A nanobody against the exodeoxyribonuclease 7 small subunit

The starting design is a 124-residue nanobody that sits against the helices of the exodeoxyribonuclease 7 small subunit from Actinomycetes. Every structure and binding effect described here is computed, with none measured.

Target: MPTTRSTHERTPHVSEKPSYEQARDQLVEVVRTLEQGGIGLAESLALWEKGEELANICQAALDDAKQRLDKAMEQD

Starting nanobody: QVQLVESGGGLVQPGGSLRLSCAASGFTLSDYSMGWFRQDPGKEREFVAALGRFGGIAAYADSVKGRFTISRDNAKNTLYLQMNNPKPEDTAVYYCARRSPGSYSGLPGGADYWGQGTQVTVSS

In silico complex, binder last:
């Protein structure tokens, strides 16, 4: 009973960015740390950069959802 | 010739209010994350507030939260810091800063332009 699994042996890979929820949760933690203070200027600037990277990820997910909604509403 | 020019500093009574402005030229302010930092003599600049590029996310140092508000006017290409109920501990030189655009390259960004600063003095 020969069986081949070649078509299903390799799971397609999708390069994974953090999910919206993961990026949001990380962003909240980064912002909290920046806001607490008691860190040097270099650390504040690094946290600012990381926060902006995470915010860009969140914003991209929100823009994509909005564009899908807008297209759906135009087709009415 | 990116420029950031702060204004609006001066002497203010505790419990009063003051609005700082940062006029930007050479770039569109809404394309960048912008921030306010402040500096006491002999210390490093410390974080006060930041406004995200997309305009919906603002961060505030715990020491100013609930009293200071960061905002921008895109038509005037100007960033603001509204300082309500200032305390003597808020006395400092306040700097406007633009975040470096290099974050997606994996290199640390930081602020690539700073204004010359505006002095705020809160009387005791």
């Amino acid at each position: 009973m020969p069986t081949t699994r070649s078509t299903h042996e390799r799971t397609p890979h999708v390069s994974e960015k953090p999910s919206y929820e993961q990026a949001r949760d990380q962003l909240v933690e980064v912002v909290r740390t920046l806001e607490q203070g008691g860190i040097g200027l270099a650390e504040s600037l690094a946290l600012w950069e990381k926060g902006e990277e995470l915010a860009n990820i969140c914003q991209a997910a929100l823009d994509d959802a909005k564009q899908r909604l807008d297209k759906a509403m135009e087709q009415d | 010739q990116v420029q950031l020019v702060e204004s609006g500093g001066g002497l203010v009574q505790p419990g009063g209010s003051l609005r700082l402005s940062c006029a930007a030229s050479g770039f569109t302010l809404s394309d960048y994350s912008m921030g306010w930092f402040r500096q006491d003599p002999g210390k490093e600049r410390e974080f006060v507030a930041a406004l995200g590029r997309f305009g919906g996310i603002a961060a505030y140092a715990d020491s100013v939260k609930g009293r200071f508000t960061i905002s921008r006017d895109n038509a005037k290409n100007t960033l603001y810091l509204q300082m309500n109920n200032p305390k003597p501990e808020d006395t400092a030189v306040y700097y406007c800063a633009r975040r470096s655009p290099g974050s997606y390259s994996g290199l640390p960004g930081g602020a690539d332009y700073w204004g010359q600063g505006t002095q705020v003095t809160v009387s005791s």

Residues are numbered sequentially along each chain, without an antibody numbering scheme. The nanobody surrounds target W48 with S33 from CDR1, A50 from CDR2, A97 and R99 from CDR3, and framework F37. Its framework also covers target L34, L41 and L45 and makes polar contacts with target E35, while binder F54 rests on target N56 and Q59. Each round adds mutations to the baseline, the best design so far.

After G52M in CDR2, how well does the nanobody bind? About as well as before, by prediction. Binder G52 only grazes target E52, whereas methionine packs against target G51, and binder R53 gains a salt bridge to target E52. These new contacts bring no clear benefit, so the baseline stays.

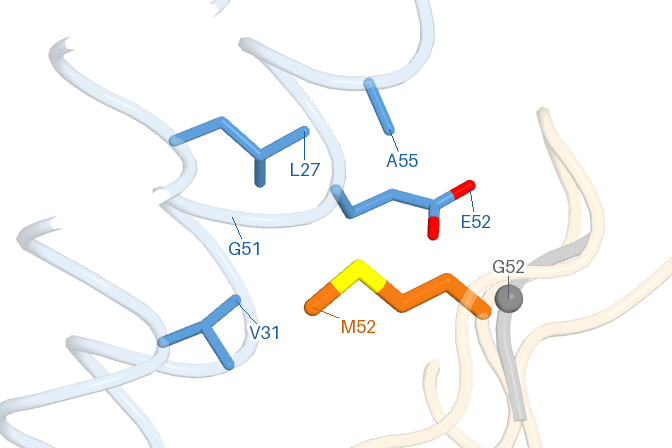
G52M near target V31, G51 and E52, with the old side chain gray, the new one orange and target residues blue. Dashes in these pictures mark polar contacts in a single prediction; the text follows the consensus of the predictions, so the two can differ.

With G52M+R99M+S103A, is the binder expected to be stronger or weaker? Weaker. In CDR3, binder R99 lies against target W48, E49 and E52, while S103 has no lasting contact. The variant cannot be placed reliably. G52M alone is neutral, so suspicion falls on the other mutations, perhaps on removing a positive charge beside two glutamates. The set is dropped.

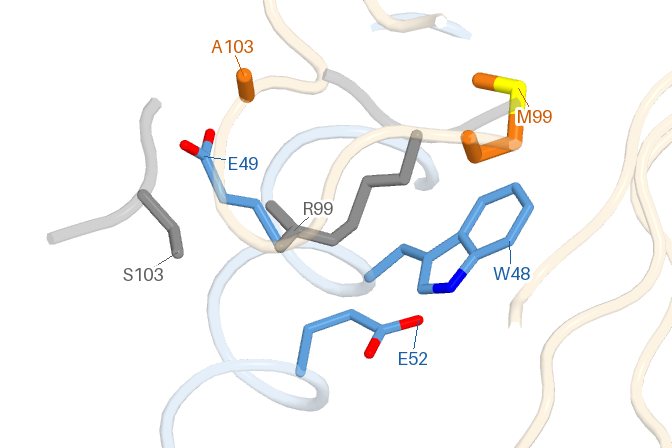
R99M+S103A, shown with target W48, E49 and E52.

Does G52M+I57M, both in CDR2, gain or lose predicted affinity? It gains. Binder M52 now packs against target W48, and M57 reaches target L27, where I57 only brushed target A55. Flexible, nonpolar methionines plausibly suit this greasy surface. Since G52M does little alone, the gain seems to need I57M, by itself or in partnership. The pair enters the baseline.

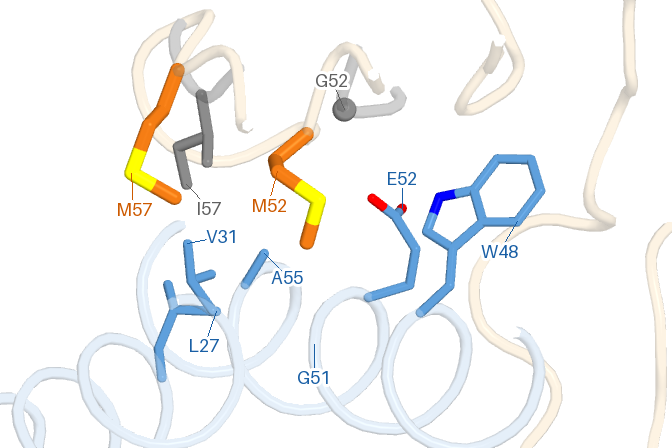
G52M+I57M, shown with target L27, V31, W48 and G51.

Is G106L in CDR3 a predicted downgrade from the baseline? Yes, a large one. Binder G106 lightly touches target E49, and with leucine there no dependable pose emerges. Glycine takes little room and allows unusual backbone angles, either of which the loop may need. The mutation is discarded.

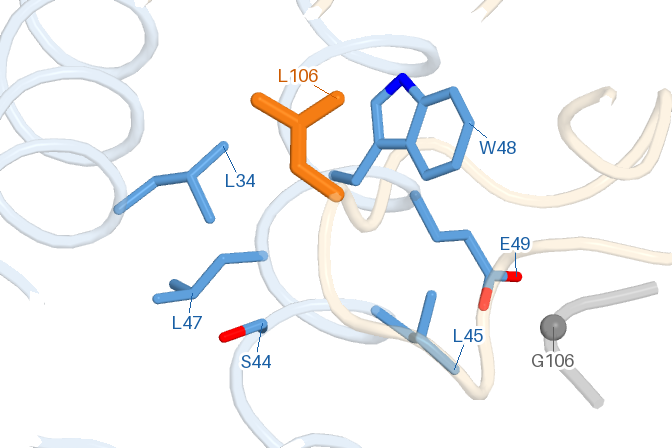
G106L near target L45, W48 and E49, with the variant laid onto the earlier design's pose.

After F54L+G106P, does the modelled nanobody attach better? No, far less well. In this baseline, F54 in CDR2 only skims target Q59, as binder G106 does target E49. The variant has no trustworthy placement. Proline could distort CDR3, in keeping with a need for glycine, but its effect cannot be separated from that of F54L. Neither is kept.

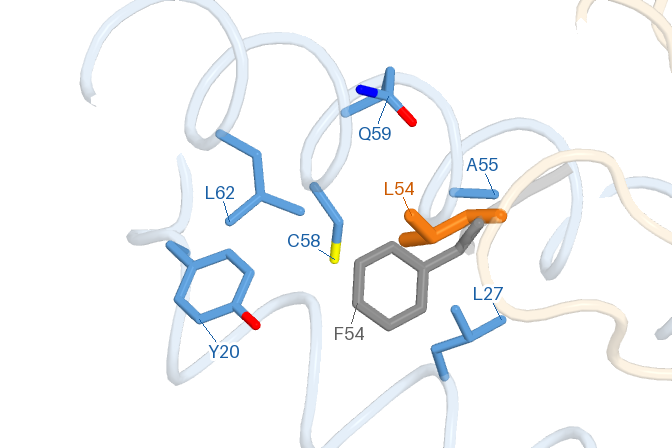
F54L, shown with target A55, C58, Q59 and L62.

Would A59K+G106Y be expected to bind less well than the baseline? Yes, much less well. Binder A59 in CDR2 packs against target E35, so lysine might seem a natural partner, but the pose is too uncertain to show a salt bridge. Every replacement of G106 has come with a large loss, which suggests the glycine matters and leaves A59K unjudged. The baseline stands.

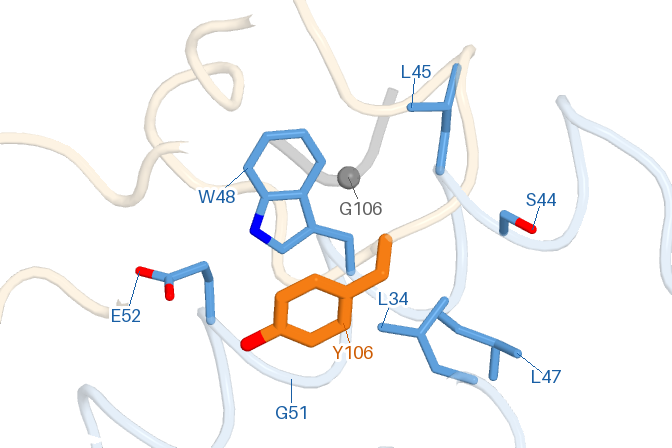
G106Y near target L45, W48 and E52, with the variant laid onto the earlier design's pose.

After G35L in CDR1, how well does the nanobody bind? The prediction is far worse than before. Binder G35 sits at the edge of contact with target W48, and the leucine variant finds no convincing pose. The missing side chain of glycine may be what leaves room for the tryptophan ring, so G35 stays.

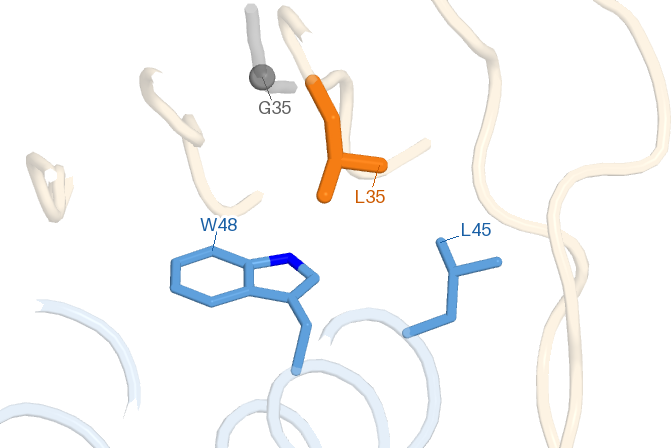
G35L, shown with target L45 and W48.

Would A97G+G102R, both in CDR3, make a stronger or weaker binder? Much weaker, as computed. Binder A97 packs against target W48, while G102 has no regular partner. Removing the alanine methyl group could loosen the fit around the ring, but without a reliable pose or separate tests, the arginine may equally be responsible. Both are set aside.

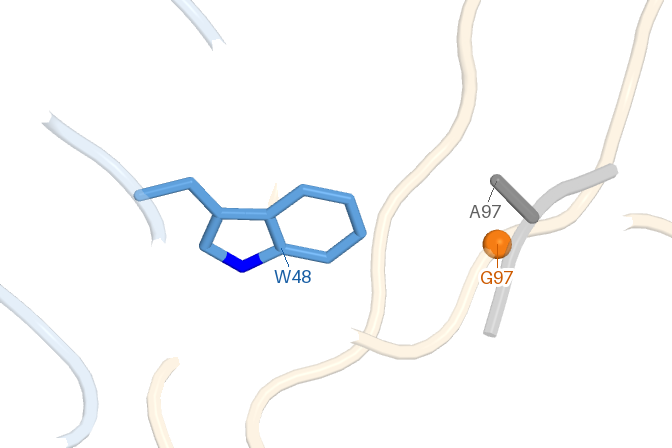
A97G, shown with target W48.

Does A111W in CDR3 gain or lose affinity? It is predicted to lose a great deal. Binder A111 just reaches target L45 and W48, and the tryptophan variant cannot be positioned with confidence. A light contact need not mean spare room, and a large ring probably crowds this spot. Alanine is retained.

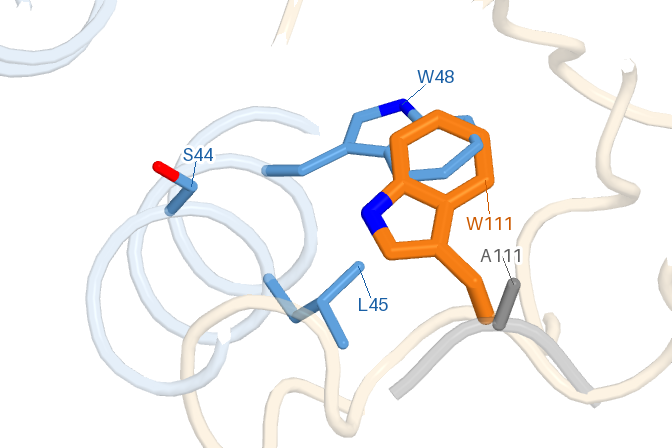
A111W near target S44, L45 and W48, with the variant laid onto the earlier design's pose.

Should G35Y+S103K+L107S count as a downgrade? Yes, a severe one in the prediction. Binder G35 grazes target W48, and in CDR3, L107 grazes target E49 while S103 makes no consistent contact. The variant's placement is unresolved. Bulk at position 35 is a likely cause, given G35L, though the other mutations may contribute. None is carried forward.

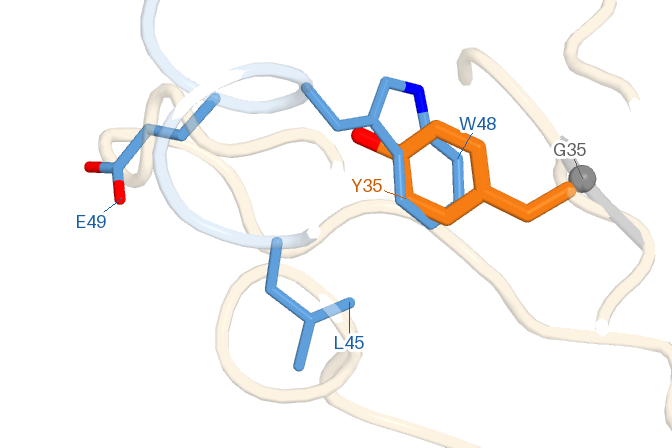
G35Y near target L45, W48 and E49, with the variant laid onto the earlier design's pose.

With R53W in CDR2, does the nanobody attach better? Yes, it is predicted to. Binder R53 contributes a backbone hydrogen bond to target E52. Tryptophan keeps that bond, packs against target L27, A55 and C58, and adds a hydrogen bond to target Q59. Its broad ring and polar NH appear well suited to a nonpolar patch with a polar rim. R53W joins the baseline.

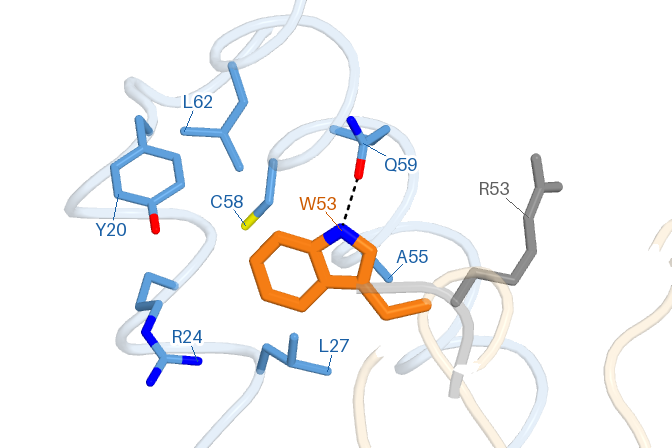
R53W, shown with target L27, A55, C58 and Q59.

Would S33T in CDR1 bind less well than the baseline? Yes, far less well by prediction. Binder S33 packs against and hydrogen-bonds to both target W48 and E52, whereas threonine keeps only the packing on W48. Binder F54 picks up target A55, but W53 loses its packing on target L27, A55 and C58. One extra methyl group seems enough to upset the neighboring loop, so serine stays.

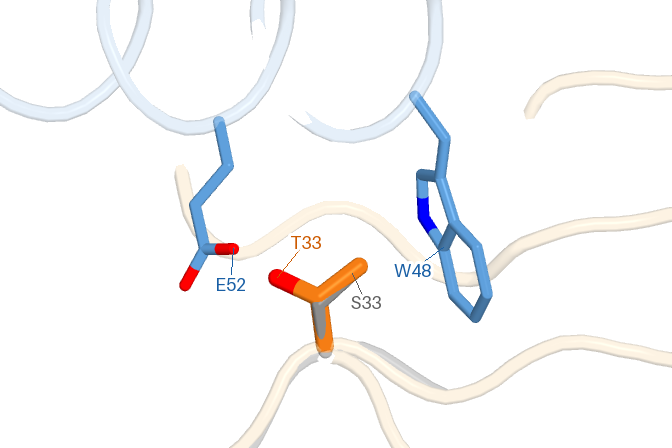
S33T, shown with target W48 and E52.

After G35I+Y104R+P108R, how well is the nanobody expected to bind? Far worse. Binder G35 is close to target W48, and in CDR3, P108 brushes target E49 while Y104 has no stable contact. Arginines might complement the nearby glutamates, but no credible pose supports that. Crowding at position 35 again fits, without being isolated. The baseline is unchanged.

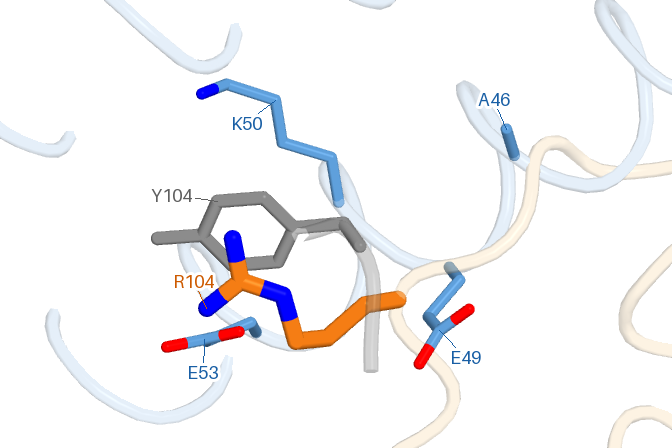
Y104R near target E49, K50 and E53, with the variant laid onto the earlier design's pose.

Is R99E+Y104V predicted to give a stronger or weaker binder? A much weaker one. Binder R99 lies against target W48 and E49, while Y104 stays largely clear of the target. The variant lacks a dependable pose. A negative charge beside target E49 and E52 could be repelled, although Y104V may share the blame. Both are dropped.

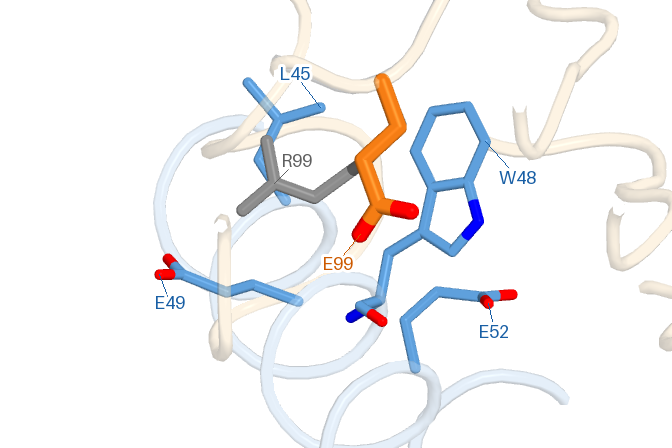
R99E near target W48, E49 and E52, with the variant laid onto the earlier design's pose.

Does R99A alone gain or lose predicted affinity? It loses heavily. Alanine still touches target W48 but no longer reaches E49. Binder S33, M52 and W53 lose packing on target E52, W48 and L27, respectively. Binder F54 gains target A55 and C58, and W53 gains a hydrogen bond to target E52, without making up the difference. Arginine's length and charge together probably steady the interface, which also fits the methionine and glutamate variants. R99 remains.

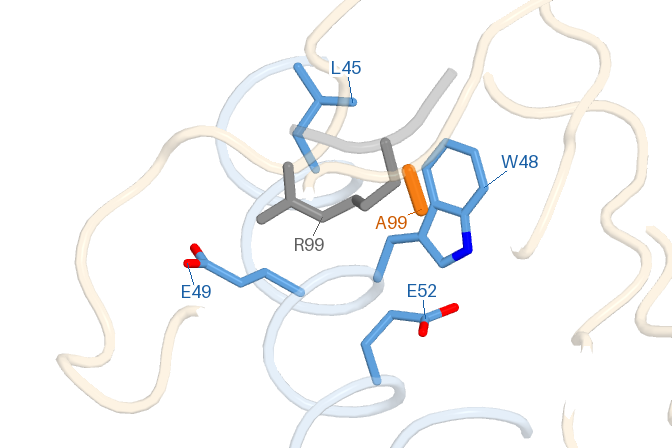
R99A, shown with target W48, E49 and E52.

Is M52Y+S103P a downgrade in the prediction? Yes. Binder M52 by now contacts target V31, W48, G51 and E52, and tyrosine keeps all but V31. Binder P103 grazes target E52, where serine had no steady partner. Binder R99 gains a salt bridge to target E52 and F54 meets target A55, but S33 loses packing on target E52, and W53 on target L27 and A55. The rigid tyrosine may displace its neighbor, though proline could also matter. Neither is adopted.

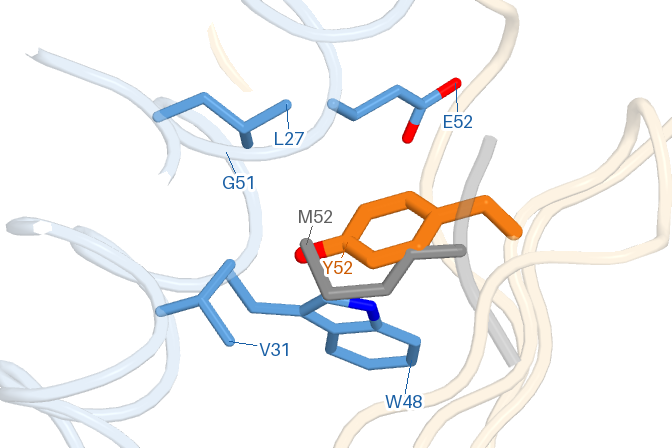
M52Y, shown with target V31, W48, G51 and E52.

After M34V+G56F+G102S, does the nanobody attach better? Yes, according to the prediction. In CDR1, V34 grazes target W48 just as methionine did. F56 in CDR2 and S102 in CDR3 lightly touch target Q59 and E49, respectively, where the glycines had no lasting contact. Such faint contacts do not explain the gain, and no single mutation can be credited. All three are kept.

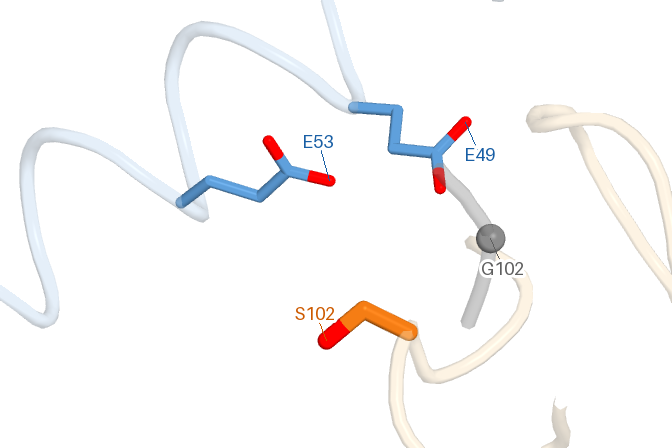
G102S near target E49 and E53, with the earlier binder laid onto the variant's pose.

The best design overall carries M34V+G52M+R53W+G56F+I57M+G102S. It has a confidently modelled interface and is predicted to bind far better than the starting nanobody.

Final nanobody: QVQLVESGGGLVQPGGSLRLSCAASGFTLSDYSVGWFRQDPGKEREFVAALMWFGFMAAYADSVKGRFTISRDNAKNTLYLQMNNPKPEDTAVYYCARRSPSSYSGLPGGADYWGQGTQVTVSS

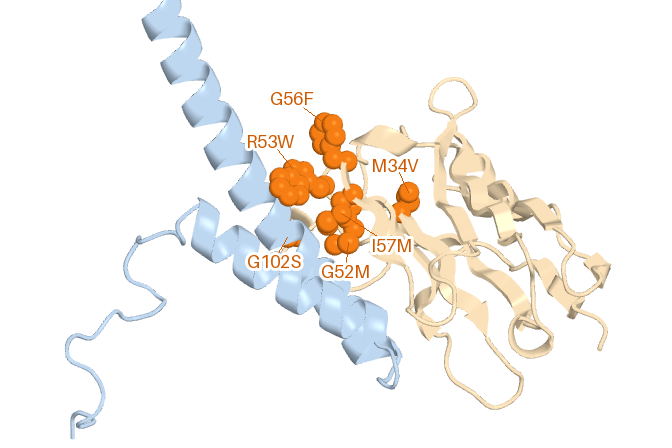
The whole final complex, with the target pale blue, the binder pale orange and side chains that differ from the start as orange spheres.

The predictions favor a close fit around target W48. That means small binder residues at S33, G35 and A111, packing from F37, A50 and A97, and the long, positive R99 beside target E49 and E52. They also favor nonpolar reach from CDR2, with M52 and M57 extending toward target V31 and L27, and W53 covering target L27, A55 and C58 while hydrogen-bonding to Q59.

The framework contacts persist throughout the best design, though their own residues go untested. Binder F37, R45, F47 and W114 cover the target's leucines, E44 hydrogen-bonds to the backbone of target L41, and Y60, D62 and K65 engage target E35.

The predictions argue against bulk at binder positions 35 and 111, replacing G106, shortening R99 or removing its charge, and even threonine at position 33. New contacts are a poor trade when they come with the loss of the S33 hydrogen bonds or the W53 packing.